User: The target is a bacterial UmuC domain-containing protein, and the binder is a nanobody.

Target sequence: MFALFDCNCFYISCERVFNPSLEGKPVVVLSNNDGCIVARSPEAKALGIPMGAPYHKYKQQLQNAGAIALSSNYELYGDLSHRFYDVLFASVPEVEIYSIDECFLDLSGFAHLGTDGMMGFCSELREKILKWTGIPTGVGIASTNRQFRTIALRR

Starting nanobody: DVQLVESGGGLVQPGGSLRLSCAYSGSTRGIFAMDWYRQAPGKERELVAGILFGSDDDADSTNYADSVKGRFTISRDSAKNTVYLQMNSLKPEDTAVYYCNAKLWPNRRRYNYWGQGTQVTVSS

A model of the two together, with the target as the first chain:
């Protein structure tokens, strides 16, 4: 039994940890190289702002919606990824890392809790991550990690 | 273990261009960032550019030293397990050994892996 943890809109979630006034607003994060959009909040996605688009093409639309544009902050995102994984490493024996914000947890050591118990453990772990880092996560559970890739992620 | 192999260094005239490559291999799952550093003779090693590997809803995030911003571009090709540094408008001040660095989290420890370095020389 495996769990996939990931962070929805990771860069945006990181920015909101230290600037809660961004909550509920359209936010985009821009490449430090060319000013193209590298992350979008759900509110910005709802405005039809495409990933990878040059900011200047959408600047007026975003400004009219009260949106915030931020330069990407490599160090912040790395720091919060580190803290995110620290919580996981302290809570489970096996973490398989895929990216800055995605990992699989091997839940075989928790099989004695049953499916409901393992789901409860994952829910408590999501709450712990949120409390300790400010980062909201989604979790999905599957019997094998191959099958897991077809299951929809949860917030 | 992660192995990093830099290539693409050489001698170039001021105003010229070079493209450095860093091929990574071995236990590469969990690499979350790769950086280019440089060290000129008699100077401390300094960060030149970094790329944070994006996933799902985020694209890669890049970072540049002020001295190279607008002239250098870091990028990657995940299918080739390679990170690139495109260096344009090169200046004599860019002369250094360039090092590739990979950051990852195997087994609760933060590791930095370094390549051997590749020499870049900018002179007239």
């Amino acid at each position: 039994m495996f769990a996939l943890f990931d962070c929805n809109c990771f860069y945006i979630s990181c920015e909101r940890v230290f600037n809660p006034s961004l909550e509920g607003k359209p936010v985009v994060v821009l490449s430090n190289n060319d000013g193209c959009i590298v992350a979008r909040s759900p509110e910005a996605k709802a405005l039809g702002i495409p990933m990878g688009a040059p900011y200047h093409k959408y600047k007026q639309q975003l400004q009219n919606a009260g949106a915030i544009a931020l330069s990407s902050n490599y160090e912040l995102y790395g720091d919060l990824s580190h803290r995110f994984y620290d919580v996981l490493f302290a809570s489970v024996p096996e973490v398989e890392i895929y990216s800055i914000d995605e990992c699989f947890l091997d839940l075989s050591g928790f099989a004695h809790l049953g499916t409901d118990g393992m789901m409860g453990f994952c829910s408590e772990l999501r709450e712990k991550i949120l409390k300790w880092t400010g980062i909201p996560t989604g979790v999905g559970i599957a019997s094998t990690n191959r099958q897991f890739r077809t299951i929809a992620l949860r917030r | 273990d992660v192995q990093l192999v830099e290539s693409g260094g050489g001698l170039v005239q001021p105003g010229g261009s070079l493209r450095l490559s860093c091929a990574y291999s071995g236990s590469t799952r969990g690499i979350f960032a790769m950086d280019w550093y440089r060290q000129a003779p008699g100077k401390e090693r300094e960060l030149v550019a970094g790329i944070l590997f994006g996933s799902d809803d985020d694209a890669d995030s890049t970072n540049y030293a002020d001295s190279v911003k607008g002239r250098f571009t870091i990028s990657r090709d995940s299918a080739k397990n390679t990170v690139y540094l495109q260096m344009n408008s090169l200046k004599p001040e860019d002369t250094a050994v360039y090092y590739c660095n990979a950051k990852l989290w195997p087994n609760r420890r933060r590791y930095n892996y370094w390549g051997q370095g590749t020499q870049v020389t900018v002179s007239s």

Where do they meet?

Reply: The site combines an aromatic and hydrophobic patch, target Tyr11, Tyr74, Tyr77 and Ile100, with acidic Asp101 and exposed backbone at Phe10 and Val38. The nanobody covers it with CDR2, helped by CDR1 and framework residues, while CDR3 reaches target His82 and Ile97. All structures and binding changes here are computational predictions, not experimental observations. Numbering runs sequentially along each chain, without an antibody scheme.

User: The starting design is the incumbent, the best so far. How does a trial of p.Asp35Tyr + p.Phe53Pro in the binder go?

Reply: Binder Asp35 in CDR1 hydrogen-bonds to target Tyr74, and Phe53 in CDR2 grazes target Ile100. The modelled interface deteriorates sharply, with no reliable placement of the nanobody. A lost hydrogen bond or a loop distorted by proline could be responsible, but the replacements cannot be separated.

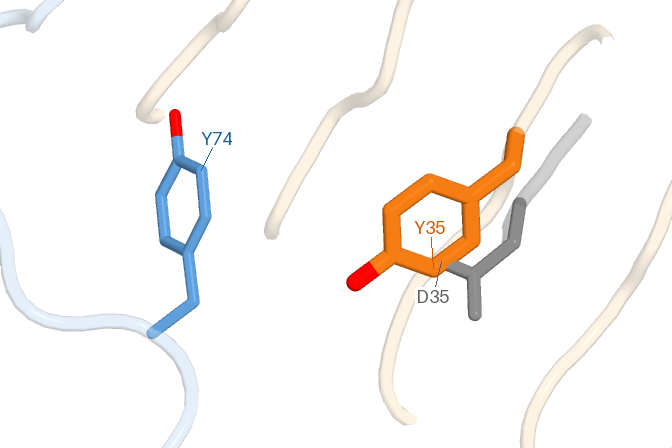
Binder p.Asp35Tyr is shown beside target Tyr74, with the old side chain gray, the new one orange and the target blue. Here and below, any dashes link polar atoms that lie close in one sampled model; the discussion ignores those that don't recur across predictions.

User: What about p.Asp58Leu + p.Arg110Asn?

Reply: Binder Asp58 in CDR2 hydrogen-bonds to the target's Phe10 backbone, rests against Tyr11 and lies near the similarly charged Asp101. Binder Arg110 in CDR3 has no consistent partner. Here the modelled interface deteriorates, and the pose is uncertain. Leucine's side chain cannot hydrogen-bond, which may outweigh removing the charge repulsion, though the other replacement could contribute.

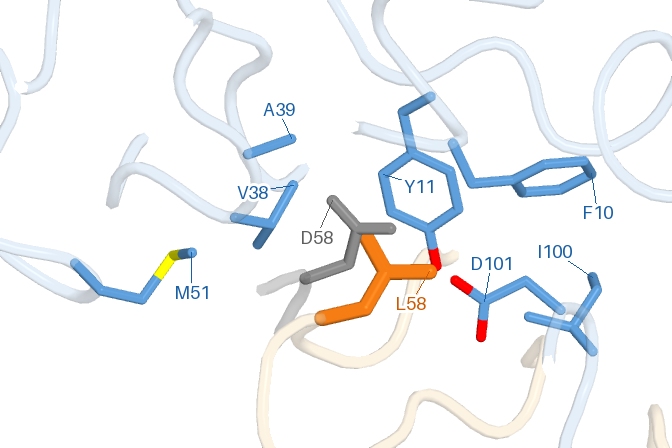
Binder p.Asp58Leu appears with target Phe10, Tyr11 and Asp101.

User: And p.Asp57Ser + p.Asp58Tyr?

Reply: Alongside Asp58 and its bond to the target backbone, this changes binder Asp57, which brushes target Cys9, Val38, Ala39, Lys45 and Met51. The pair makes the modelled interface deteriorate, leaving no dependable contacts to read. Tyrosine may be too bulky here, or Asp57 may be missed.

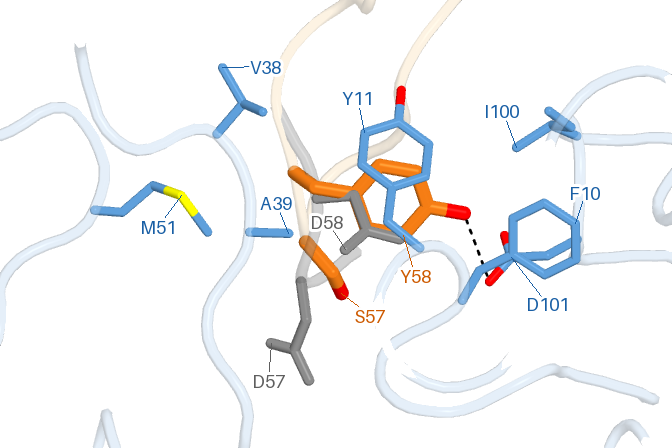
Binder p.Asp57Ser + p.Asp58Tyr appears with target Phe10, Tyr11, Val38 and Met51.

User: What happens with p.Asp56Glu + p.Ala59Gln?

Reply: In CDR2, Asp56 has no regular contact, while Ala59 lies against target Val38 and uses its backbone to hydrogen-bond with target Tyr11 and Val38. The modelled interface is essentially unchanged, so the incumbent stays. Gln59 keeps those contacts and also reaches target Met51, while Glu56 approaches the like charge of target Glu102. Position 59 probably tolerates the change because its bonds come from the backbone.

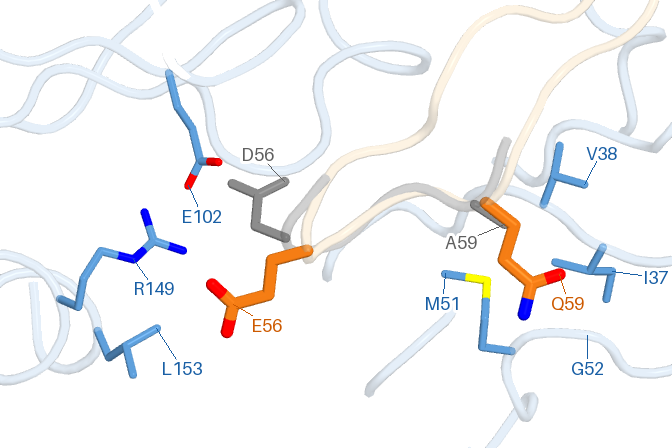
Binder p.Asp56Glu + p.Ala59Gln is drawn with target Val38, Met51 and Glu102.

User: How does p.Leu52Ala + p.Asp57Glu fare?

Reply: Binder Leu52 in CDR2 nestles among target Tyr11, Tyr74, Tyr77 and Ile100, whereas Asp57 makes only glancing contacts. The modelled interface deteriorates greatly, and no clear pose emerges. Alanine would plausibly leave a hollow against the hydrophobic patch, although the longer acid at 57 may share the blame.

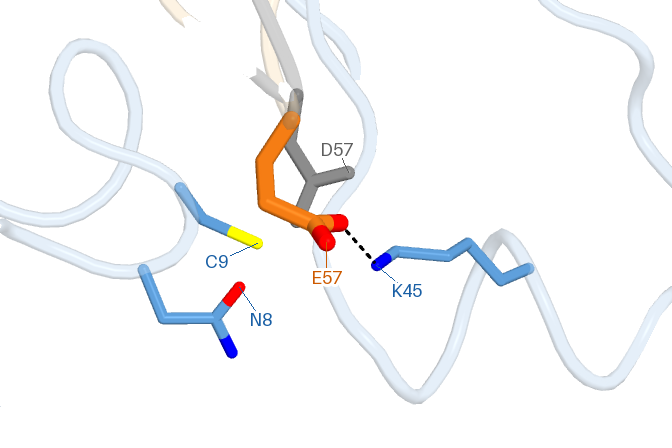
Binder p.Asp57Glu is shown with target Asn8, Cys9 and Lys45.

User: What about p.Leu52Asp + p.Arg108Asn?

Reply: Leu52 occupies that same patch, and binder Arg108 in CDR3 has no lasting contact. There is a large deterioration in the modelled interface, with no trustworthy pose. Burying a charge among aromatic rings is costly and is a likely cause, but this trial does not isolate it.

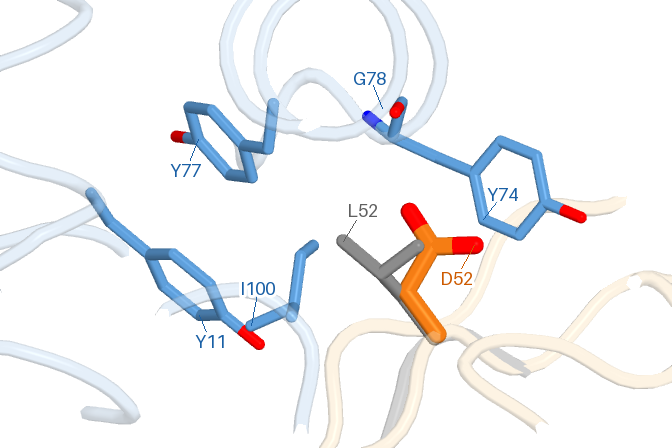
Binder p.Leu52Asp is laid onto the incumbent's pose among target Tyr11, Tyr74, Tyr77 and Ile100.

User: What does p.Asp57Ile do alone?

Reply: Binder Asp57 skims the target surface around Cys9 and Lys45. With isoleucine, the modelled interface deteriorates and the placement becomes uncertain. Such light contacts do not explain this well. Aspartate may support the loop's shape or suit the nearby positive charge.

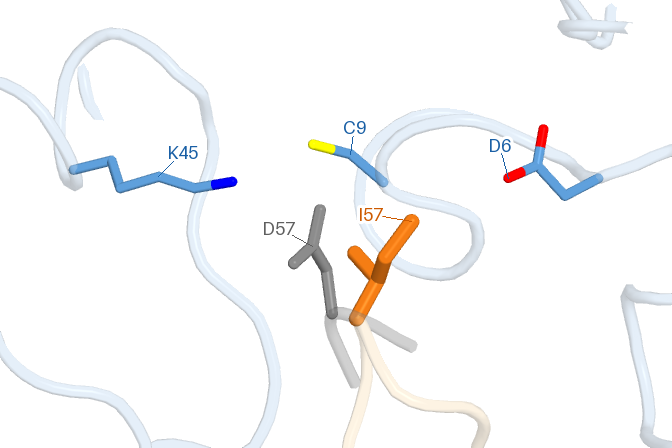
Binder p.Asp57Ile appears with target Asp6, Cys9 and Lys45.

User: And p.Gly30Asp + p.Gly50Tyr?

Reply: Gly30 in CDR1 just reaches target Ile97, and Gly50 in CDR2 just reaches target Tyr74. The modelled interface deteriorates severely, without a credible pose. A large ring at binder position 50 might crowd target Tyr74, and losing either glycine could strain the backbone.

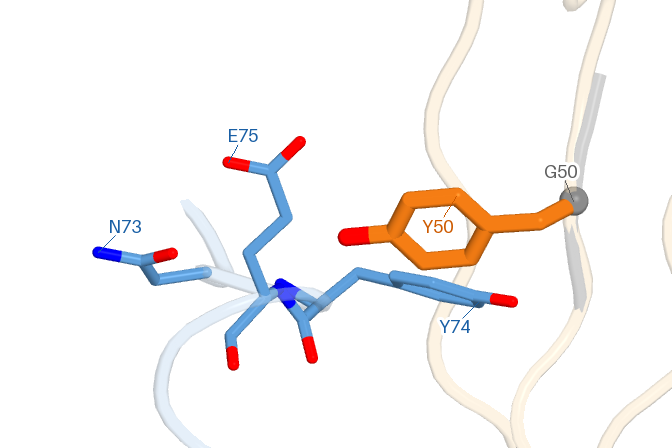
Binder p.Gly50Tyr is laid onto the incumbent's pose beside target Asn73, Tyr74 and Glu75.

User: What comes of p.Leu52Met?

Reply: Binder Leu52 contacts the target's tyrosine cluster and Ile100. The modelled interface deteriorates. Methionine touches the same residues, but binder Arg29 no longer rests against target Tyr98. Hydrophobicity alone seems insufficient, and branched leucine may fit better than a flexible, unbranched chain.

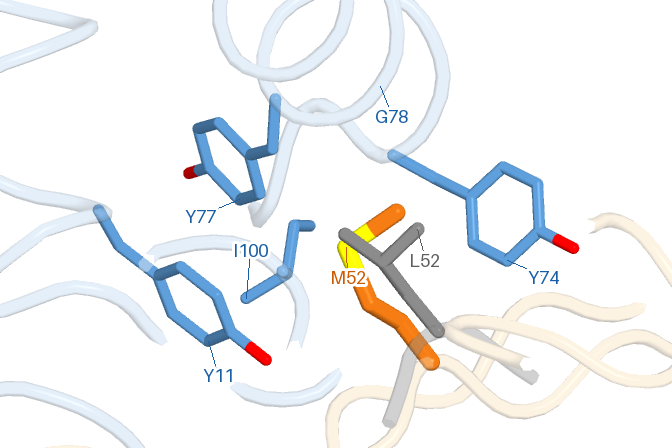
Binder p.Leu52Met is drawn among target Tyr11, Tyr74, Tyr77 and Ile100.

User: And p.Leu52Tyr?

Reply: This exchanges the leucine facing the target's tyrosines for another aromatic ring. The modelled interface deteriorates markedly, and the nanobody has no well-defined position. The space is probably too tight for a rigid ring.

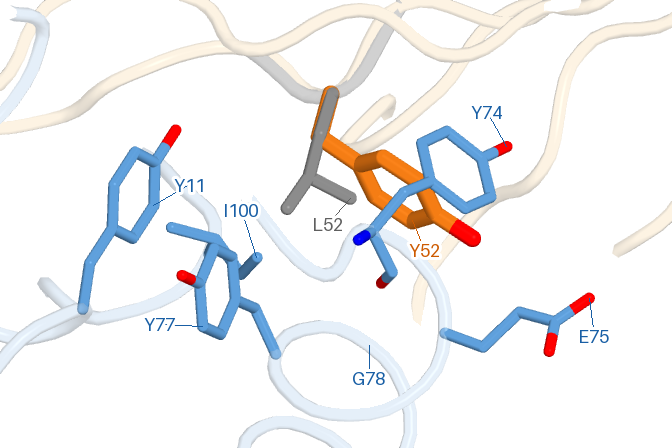
Binder p.Leu52Tyr is laid onto the incumbent's pose among target Tyr11, Tyr74, Tyr77 and Ile100.

User: How about p.Leu52Asn + p.Ser55Val?

Reply: Leu52 supplies hydrophobic packing, while Ser55, also in CDR2, hydrogen-bonds to target Asp101. A steep deterioration of the modelled interface follows, with the pose unresolved. Either mismatch could account for it: asparagine brings a polar group to a greasy patch, and valine has no hydroxyl to offer the acid.

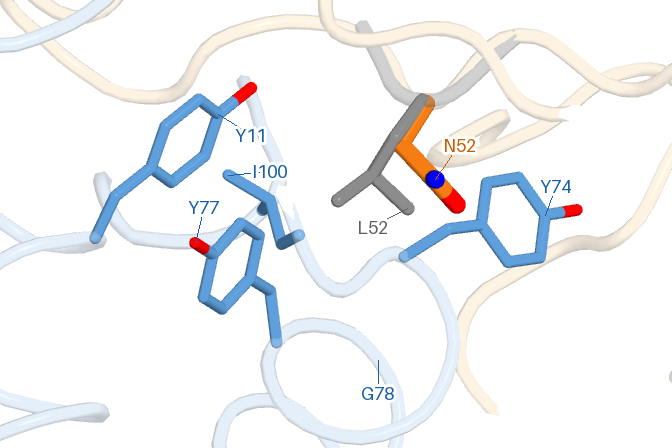
Binder p.Leu52Asn is laid onto the incumbent's pose near target Tyr11, Tyr74, Tyr77 and Ile100.

User: What does p.Ser55Met do by itself?

Reply: It replaces the binder hydroxyl that bonds to target Asp101. The modelled interface deteriorates heavily, and new contacts cannot be assigned reliably. This suggests that position 55 needs a small hydrogen-bond donor, which also fits the valine trial.

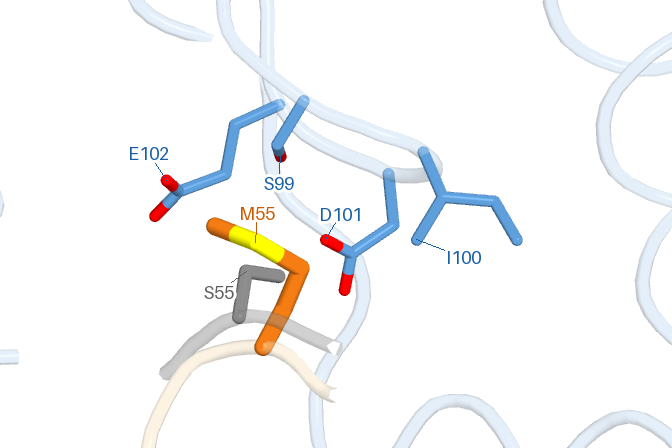
Binder p.Ser55Met appears with target Ser99, Ile100, Asp101 and Glu102.

User: What about p.Asp58Gln?

Reply: Binder Asp58 bonds to the target's Phe10 backbone and touches Tyr11, with its charge close to Asp101. The modelled interface improves, and this design becomes the incumbent. Gln58 keeps the backbone bond, fits against target Phe10, Tyr11 and Ala39, and hydrogen-bonds to Asp101. Elsewhere, binder Ser61 gains a bond to the target's Tyr74 backbone, while binder Phe32 and Tyr64 lose their packing against target Ile100 and Asn33, respectively. The neutral amide probably turns a repulsion into a well-placed hydrogen bond. Leucine and tyrosine also remove the charge, so that alone may not suffice.

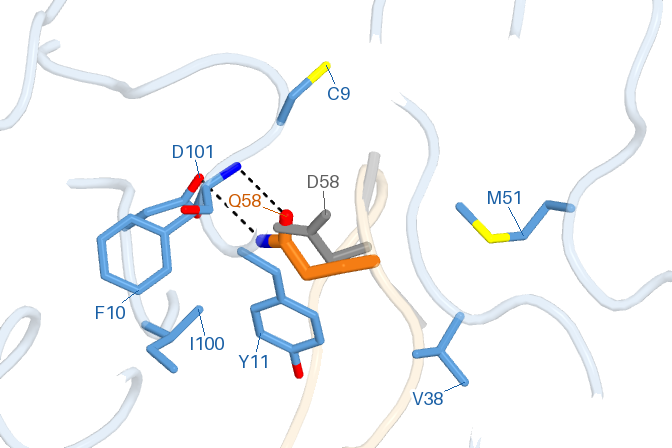
Binder p.Asp58Gln is shown with target Phe10, Tyr11 and Asp101.

User: With Gln58 carried forward, how does p.Gly30Pro + p.Asp56Glu fare?

Reply: In this incumbent, binder Gly30 has no consistent contact and Asp56 grazes target Arg155. With the pair, the modelled interface improves, so both are kept. Pro30 lies against target Ile97 and Tyr98, while binder Arg29 loses its packing on that tyrosine. Glu56 sits near the like charge of target Glu102. Proline may add nonpolar contact and stiffen CDR1, but neither replacement is tested alone.

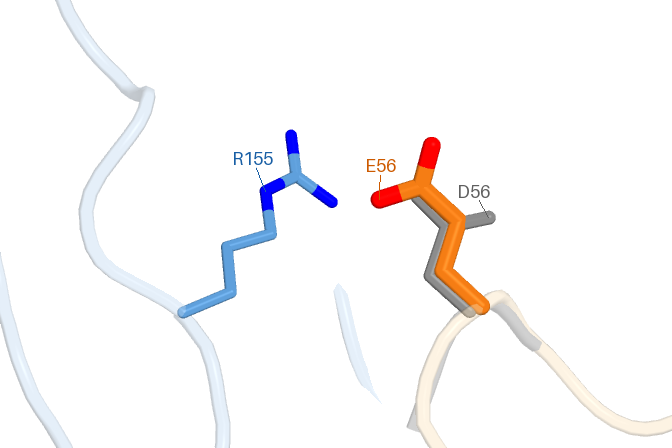
Binder p.Asp56Glu is drawn beside target Arg155.

User: And p.Pro106Leu + p.Tyr111Val on that incumbent?

Reply: Neither of these CDR3 residues holds a steady contact with the target. The modelled interface improves, and the pair is carried forward. The new side chains also lack regular partners, but binder Arg108 now hydrogen-bonds to the target backbone at Phe89 and Pro93, and binder Arg110 leans on target His82. Binder Leu52 loses packing against target Gly78, as does Gln58 against target Phe10. The benefit is probably indirect, with one or both replacements letting CDR3 settle differently.

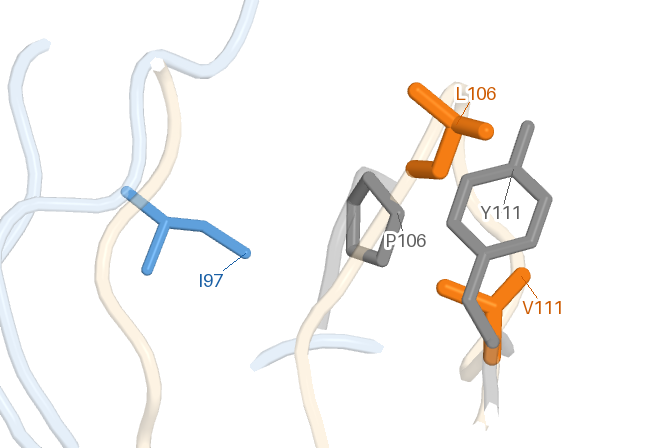
Binder p.Pro106Leu + p.Tyr111Val is shown with target Ile97.

User: Which design is best overall?

Reply: It carries p.Gly30Pro + p.Asp56Glu + p.Asp58Gln + p.Pro106Leu + p.Tyr111Val. Its modelled interface improves greatly on the start and is predicted with confidence.

Final nanobody: DVQLVESGGGLVQPGGSLRLSCAYSGSTRPIFAMDWYRQAPGKERELVAGILFGSEDQADSTNYADSVKGRFTISRDSAKNTVYLQMNSLKPEDTAVYYCNAKLWLNRRRVNYWGQGTQVTVSS

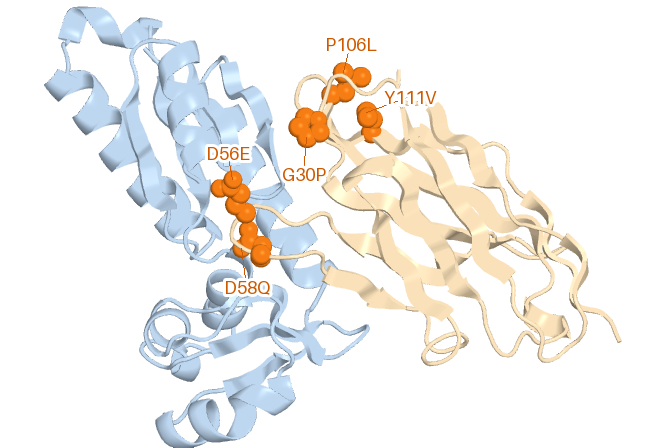
The whole final complex shows the target in pale blue and the binder in pale orange, with side chains that differ from the start as orange spheres.

User: What does this target want from a binder?

Reply: The predictions favor a closely fitted CDR2: leucine at 52 against the target's tyrosines and Ile100, a small donor such as serine at 55 for target Asp101, and glutamine at 58 linking that acid to the target's Phe10 backbone. They also favor keeping Asp57, which forms a salt bridge with target Arg155 in the final design. Binder position 59 bonds through its backbone and appears more tolerant.

Around this core, the favored design keeps binder Asp35 bonded to target Tyr74, sets Pro30 against target Ile97 and Tyr98, and adds hydrogen bonds from framework Ser61, Thr62 and Tyr64. In CDR3, aromatic Trp105 covers target His82, Tyr85, Phe89 and Ile97, while binder Arg108 and Arg110 bond to the target's backbone and His82, respectively.

The predictions argue against methionine or tyrosine at binder position 52, methionine at 55 and isoleucine at 57. Less certainly, because the evidence comes from paired replacements, they also disfavor small or polar residues at 52, leucine or tyrosine at 58, and bulky rings at 35 or 50 beside target Tyr74.